# Fitting a nanobody to a hemerythrin-like helix

A glutamate sits at the center of this site on a hemerythrin-like domain-containing protein, with charged residues to one side of it along a helix and hydrophobic residues to the other. The binder is a nanobody. All structures and binding effects here, however reasonable they look, are computed rather than measured.

Target sequence: MELKNYMEQHDRIREELVILKTLCKNRDLEQTASEIALHINSLAGKLKIHLSSEDQYLYPAFLRSGDSKLVSQAEEYQREMGNLLSMFTEFKEKYNTKIKILSEKESFFGEAEKIMRSIDMRMQKEESGLYRLVR

Starting nanobody: EVQLVESGGGQVETGGSLRLSCQASGSISSLKFMAWFRQRPGKEREFVATIFIGDDSTTYGSSVKGRFTISRDNAKSTVYLQMNSLKPEDTAVYYCYARQGYSDSWGQGTQVTVSS

Predicted complex (target, then binder):
């Protein structure tokens, strides 16, 4: 099973996270909201590509492996990813345009920090756990 | 932690070119990606370009696409930013960034000044 593509997808997601974190250091959302929204939408596309690759190829292979430990861990990771996807979808719908961000200025920075941290921690968990089981 | 040192900044007239270098401590083949950011006067740091070490794919900020090119030389542990068709709005401190595993590193920056 080739993990190189999944790791590269993680790197592309991390690129978006560093861009967003850098943009969010400027507390004046009038200056940055348009570019922040652009990168929220780009992150959403990269997450979709990553999840599609895992759902189509990686997790079905684990589930068919006949190894009860791999199956159990893959099911756990799928549930946790579903929760993260739900959180991100709500975040994207709330903040994916300049107008939406500016309408919710008070909540934006806290919620943005939370979702970016959750995505990064999830990728770390996959890399240190599930991906290592198939190496 | 990887150490990053930028060089190649300076003064250039509008329409001119510069090449920035960022030398990393140790081999860059162990990194995930390297990037350039810049901070224009009175602005926050903004994204310029990324190179992904695994496949050499690149991305660019919209304000520099078509004018700037990021590249690397593994033997020299160096990433370059070729900046062509420079404009006064490209005046900034340019910072090198690298991702190694779960940690990130920033260089100290190099000044680029584009005179009209």
């Amino acid at each position: 099973m080739e993990l190189k593509n999944y790791m590269e997808q993680h790197d592309r997601i991390r690129e978006e996270l560093v861009i967003l974190k850098t943009l969010c250091k400027n507390r004046d959302l009038e200056q940055t909201a348009s570019e922040i929204a652009l990168h929220i939408n780009s992150l959403a596309g990269k997450l979709k590509i990553h999840l599609s690759s895992e759902d189509q190829y990686l997790y079905p292979a684990f589930l068919r492996s006949g190894d009860s430990k791999l199956v159990s861990q893959a099911e756990e990771y799928q549930r946790e990813m579903g929760n993260l996807l739900s959180m991100f979808t709500e975040f994207k719908e709330k903040y994916n345009t300049k107008i939406k961000i500016l309408s919710e200025k008070e909540s934006f920075f806290g919620e943005a920090e939370k979702i970016m941290r959750s995505i990064d921690m999830r990728m770390q968990k996959e890399e240190s756990g599930l991906y290592r089981l198939v190496r | 932690e990887v150490q990053l040192v930028e060089s190649g900044g300076g003064q250039v007239e509008t329409g001119g070119s510069l090449r920035l270098s960022c030398q990393a401590s140790g081999s860059i083949s162990s990194l995930k990606f390297m990037a350039w950011f810049r901070q224009r006067p009175g602005k926050e740091r903004e994204f310029v370009a990324t190179i992904f070490i695994g496949d050499d794919s690149t991305t660019y900020g919209s304000s520099v696409k078509g004018r700037f090119t990021i590249s690397r030389d593994n033997a020299k542990s160096t990433v370059y930013l070729q900046m062509n068709s420079l404009k006064p709005e490209d005046t900034a401190v340019y910072y090198c960034y690298a991702r190694q595993g779960y940690s990130d590193s920033w260089g100290q920056g190099t000044q680029v000044t584009v005179s009209s």

Numbering runs sequentially along each chain, not by an antibody scheme. The central glutamate is the target's E15, which lies against the binder's F33 and F52 and hydrogen-bonds to its T50 and T59. Each step modifies the running best, initially this starting design.

## F to Y at position 33, Y to Q at position 102

What happens when CDR1 gains a hydroxyl and CDR3 trades a ring for an amide? Predicted affinity is far lower, and the starting design stays. F33 rests on the target's R14, E15 and V18, while Y102 touches its Q124 and hydrogen-bonds to E127. The variant has no reliable placement, and neither substitution can be blamed alone.

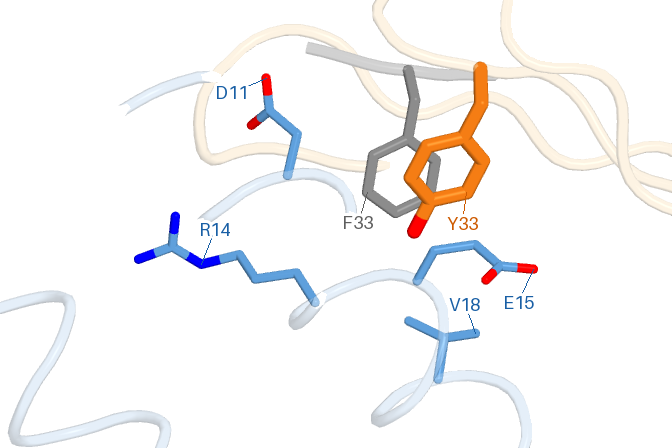
F to Y at position 33, with the old side chain gray, the new one orange, and target residues D11, R14, E15 and V18 blue. Dashes in these pictures mark polar contacts in a single prediction; the description keeps to bonds found in a majority of the models.

## G to S at position 54

Does a small side chain here in CDR2 matter? It is computed to be favorable. Glycine only grazes the target's E8, whereas serine sits against it and forms a hydrogen bond. Pairing a hydroxyl with that carboxylate plausibly explains the gain, and S54 is carried forward.

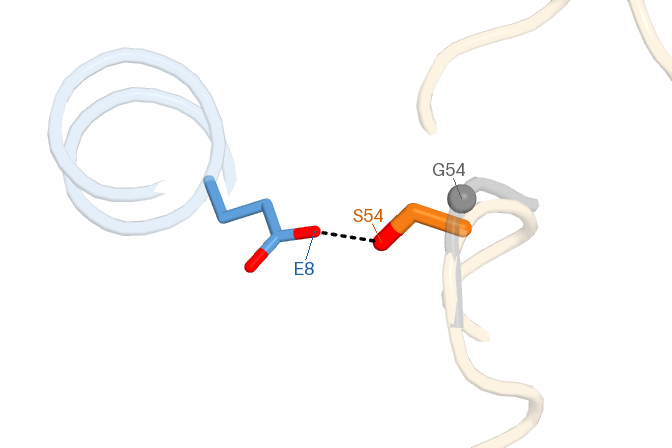
G to S at position 54, beside target residue E8.

## F to S at position 52

What does serine do two residues earlier? The design ranks far worse, so F52 stays. Its ring spans the target's D11, R12 and E15, while serine scarcely reaches E15. The binder's T50 gains contact with target I19, but T50 and S54 both lose their hydrogen bonds, suggesting that the ring also positions its neighbors.

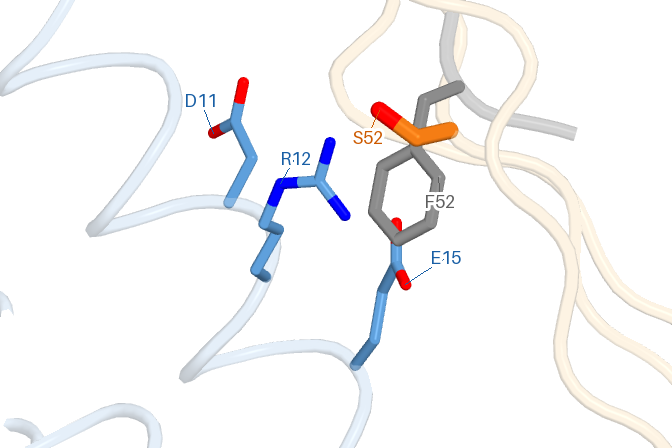
F to S at position 52, with target residues D11, R12 and E15.

## S to G at position 103

How does CDR3 respond to glycine here? Predicted affinity is essentially unchanged, and the running best keeps serine. Neither residue makes lasting contact with the target. The neighboring Y102 loses its hydrogen bond to target E127, which suggests that this bond contributes little.

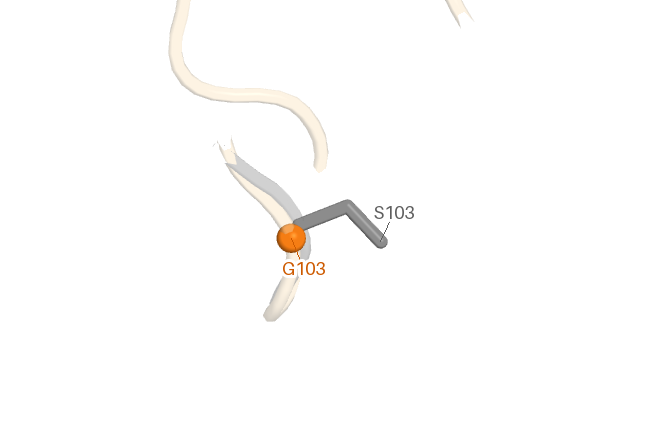
S to G at position 103, with no target residue near enough to draw.

## F to L at position 33, S to N at position 57

What about leucine in CDR1 with asparagine in CDR2? The variant is expected to be a much weaker binder and is dropped. In the running best, F33 covers the target's R14, E15 and V18, and S57 hydrogen-bonds to its R12. Leucine may be a poor replacement for a flat ring, but the new pose is uncertain and asparagine could share responsibility.

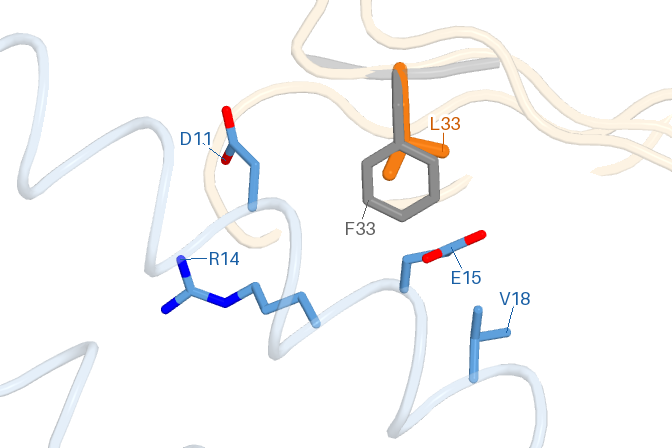
F to L at position 33, overlaid on the earlier pose with target residues D11, R14, E15 and V18.

## F to Q at position 52

How does glutamine fare in place of this CDR2 ring? It is predicted to bind more weakly and is not kept. Q52 touches the target's R12 and hydrogen-bonds to the backbone of D11, perhaps explaining why it costs less than serine. However, the binder loses hydrogen bonds from S54 to E8 and T59 to E15, along with R99's salt bridge to target D120.

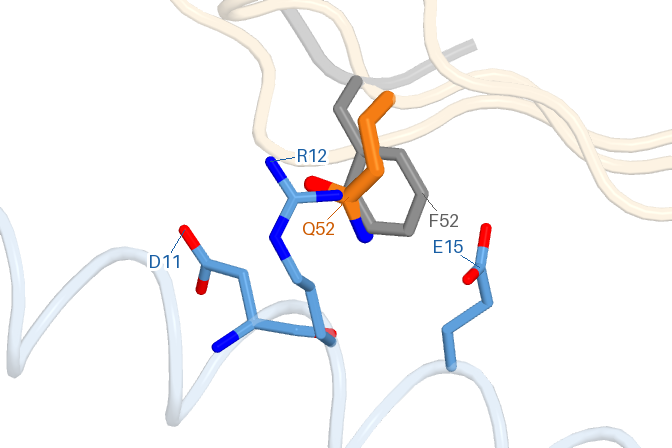
F to Q at position 52, with target residues D11, R12 and E15.

## F to Y at position 52, S to K at 57, Y to R at 97, Y to K at 102

What follows from an extra ring hydroxyl and three positive charges? The combination is computed to be strongly unfavorable, and the running best stands. Beforehand, F52 and S57 both meet the target's R12, Y97 meets its V18, and Y102 its E127. Lysine near R12 and arginine near a valine both look mismatched, though no dependable pose confirms this.

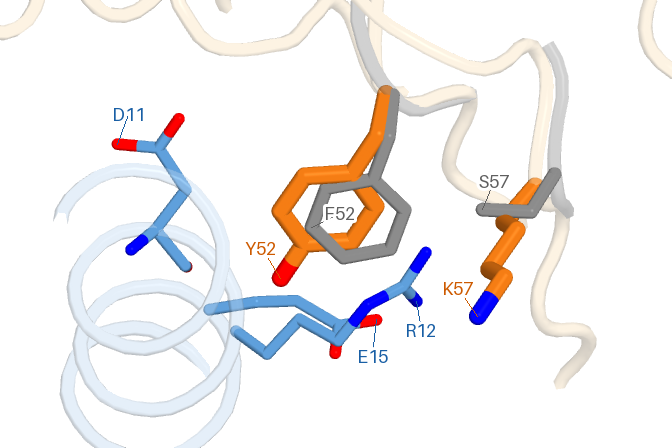
F to Y at position 52 and S to K at 57, overlaid on the earlier pose with target residues D11, R12 and E15.

## K to L at position 32, Y to M at position 97

What do two nonpolar replacements bring? Predicted affinity is much lower, and both are discarded. K32 in CDR1 lies against the target's D11, and Y97 in CDR3 against its V18. Losing a positive charge beside aspartate or a ring beside valine could each matter, but the variant's contacts cannot be resolved.

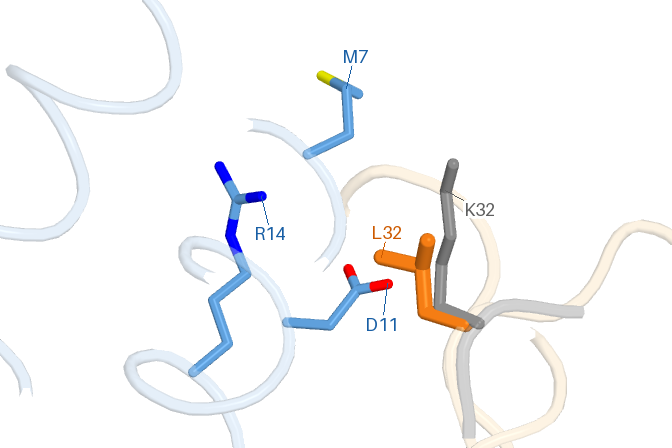
K to L at position 32, overlaid on the earlier pose with target residues M7, D11 and R14.

## F to Y at position 52, D to E at 55, Y to F at 97, Y to N at 102

How do four mostly conservative substitutions add up? The design ranks far worse, and none is retained. The original residues supply the ring over target D11, R12 and E15, a salt bridge to R12, and contacts with V18, Q124 and E127. With no trustworthy pose for the variant, the cause remains open.

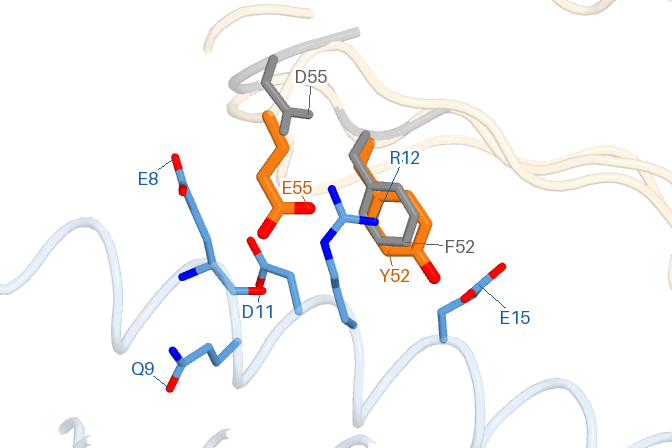
F to Y at position 52 and D to E at 55, overlaid on the earlier pose with target residues E8, Q9, D11, R12 and E15.

## F to R at position 33, R to Y at position 99

What if CDR1 gains an arginine while CDR3 gives one up? The nanobody is predicted to bind far more weakly, so the pair is set aside. R99 forms a salt bridge with target D120 that tyrosine cannot make, and R33 would put positive charge where F33 meets target R14. Repulsion is plausible, but the new complex is too uncertain to tell.

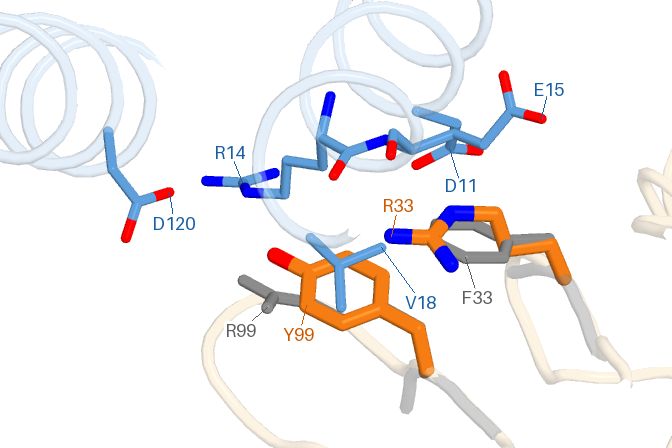
F to R at position 33 and R to Y at 99, overlaid on the earlier pose with target residues D11, R14, E15, V18 and D120.

## D to H at position 55

What is the effect of histidine at this CDR2 position? It is computed to be strongly unfavorable, and D55 stays. Aspartate forms a salt bridge with the target's R12, while the histidine variant finds no convincing pose. Since this substitution stands alone, the lost charge pair is a likely cause.

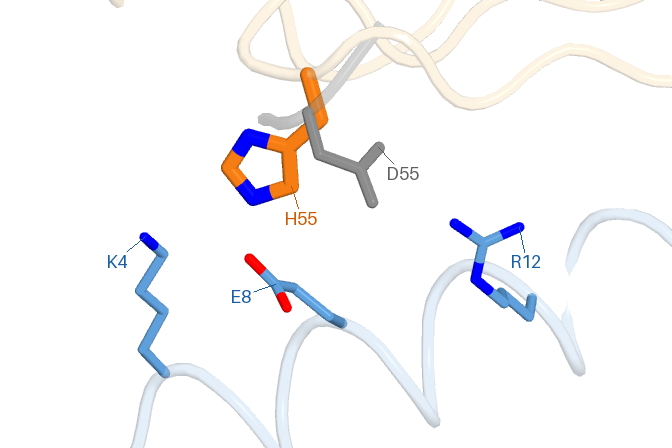
D to H at position 55, overlaid on the earlier pose with target residues K4, E8 and R12.

## K to I at position 32, F to N at position 52

And if CDR1 becomes less polar while CDR2 becomes more so? A much weaker binder is expected, leaving the running best unchanged. K32 and F52 both touch the target's D11, and their replacements cannot be placed reliably. The result fits the earlier losses at position 52, although isoleucine may contribute.

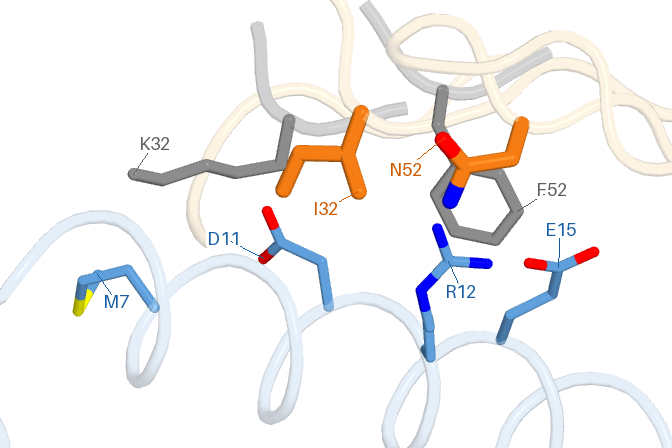
F to N at position 52 and K to I at 32, with target residues M7, D11, R12 and E15.

## F to W at position 33

How does a larger aromatic ring do in CDR1? It ranks far worse, and F33 remains. Tryptophan keeps contact with the target's E15 and V18 but loses R14. Although the binder's K32 gains a salt bridge to D11, its R99 loses the one to D120, and packing of F37 against V18 and S54 against E8 disappears. The extra bulk seems to disturb the wider interface.

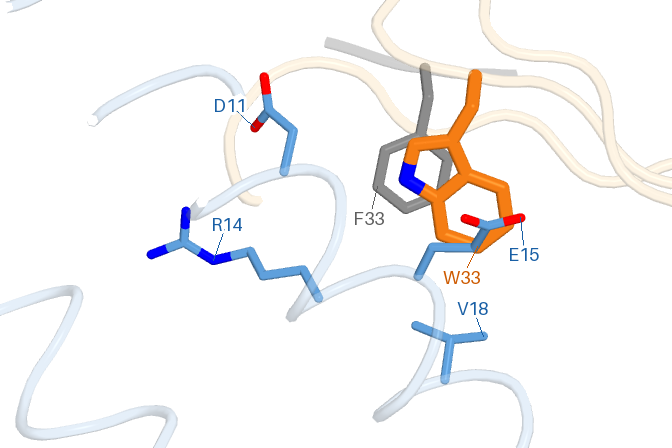
F to W at position 33, with target residues D11, R14, E15 and V18.

## G to R at position 101, Y to F at position 102

What comes of adding an arginine to CDR3 and removing the hydroxyl next door? Predicted affinity is higher, and both substitutions enter the running best. G101 has no lasting contact, whereas R101 lies against the target's E127. F102 gives up E127, keeps target Q124 and adds S128. The new contacts may outweigh the binder's D55 now lying near the like-charged E8, but neither substitution is tested alone.

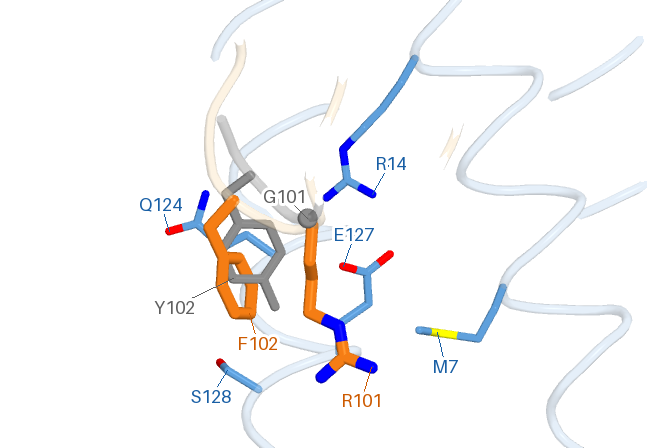
Y to F at position 102 and G to R at 101, with target residues M7, R14, Q124, E127 and S128.

## S to D at position 57, Y to R at position 97

What about an acid in CDR2 and a base in CDR3? The variant is predicted to bind much more weakly and is not kept. It replaces S57, hydrogen-bonded to target R12, and Y97, resting on target V18. No clear pose emerges, and this step alone cannot separate the two effects.

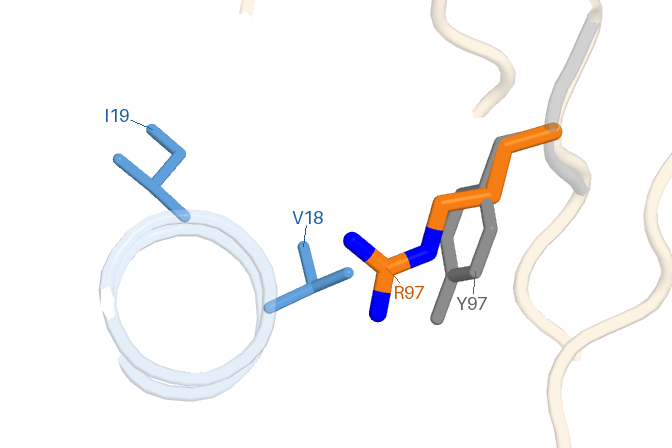
Y to R at position 97, overlaid on the earlier pose with target residues V18 and I19.

## Y to R at position 97

What does that arginine do by itself? Predicted affinity is again far lower, so Y97 stays. This substitution suffices for a large loss without D57. Its contacts are undetermined, but a charged group probably suits the target's hydrophobic V18 less well than the tyrosine ring does.

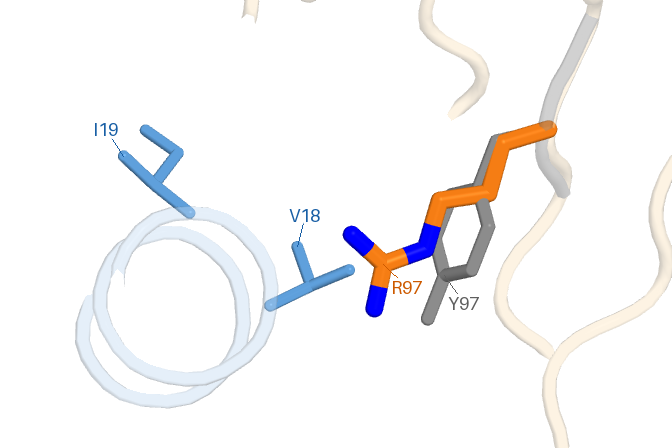
Y to R at position 97, superimposed on the earlier pose beside target residues V18 and I19.

## S to D at position 57, R to N at 99, F to Y at 102, D to E at 104

How does the same aspartate fare alongside three CDR3 substitutions? The design is predicted to bind more tightly, and all four are carried forward. D57 only brushes the target's R12, losing serine's hydrogen bond. N99 gives up the salt bridge to target D120 but removes a positive charge beside R14. Y102 trades the target's Q124 and S128 for packing and a hydrogen bond with E127, while position 104 makes no stable contact either way.

Elsewhere, the binder's T50 gains contact with I19, F52 with E8, and the S62 backbone hydrogen-bonds to E35, while its F37 leaves V18 and I19 and its E44 leaves K25. Reduced repulsion near R14 may help, but these mixed changes single out no cause.

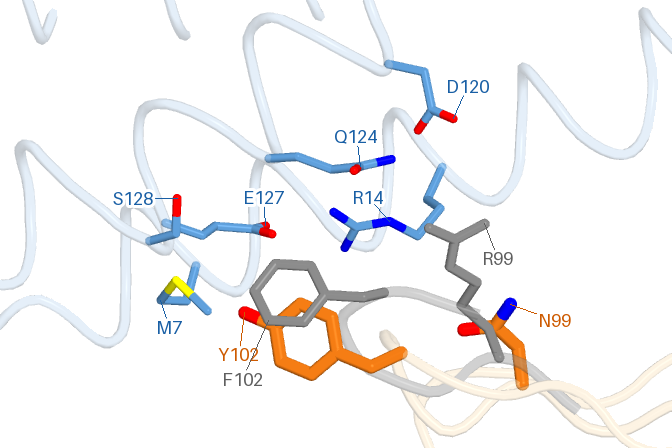
F to Y at position 102 and R to N at 99, with target residues M7, R14, D120, Q124, E127 and S128.

## What this target wants

The last step gives the best design overall, which ranks far better than the start and has a confidently predicted interface. It carries S54, D57, N99, R101 and E104, with position 102 back at tyrosine.

Final nanobody: EVQLVESGGGQVETGGSLRLSCQASGSISSLKFMAWFRQRPGKEREFVATIFISDDDTTYGSSVKGRFTISRDNAKSTVYLQMNSLKPEDTAVYYCYANQRYSESWGQGTQVTVSS

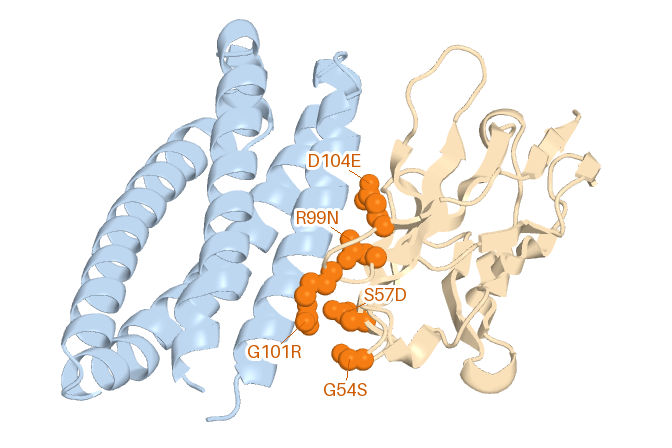
The final complex, with the target pale blue, the binder pale orange, and side chains that differ from the start as orange spheres.

The predictions favor three binder rings along the target helix: F52 over E8, D11 and R12, F33 over R14, E15 and V18, and Y97 against V18. Around them, they favor D55 as an acidic partner for R12 and S54 as a small hydrogen-bond donor to E8. The best model also pairs the binder's R101 with target D11, despite nearby R14, and has a neutral residue at 99, though neither is tested alone. Both tyrosine and phenylalanine at 102 appear in improved designs.

The predictions disfavor smaller polar residues at 52, tryptophan at 33, histidine at 55 and arginine at 97. Every computed gain keeps the three rings and D55 intact and adjusts the positions around them.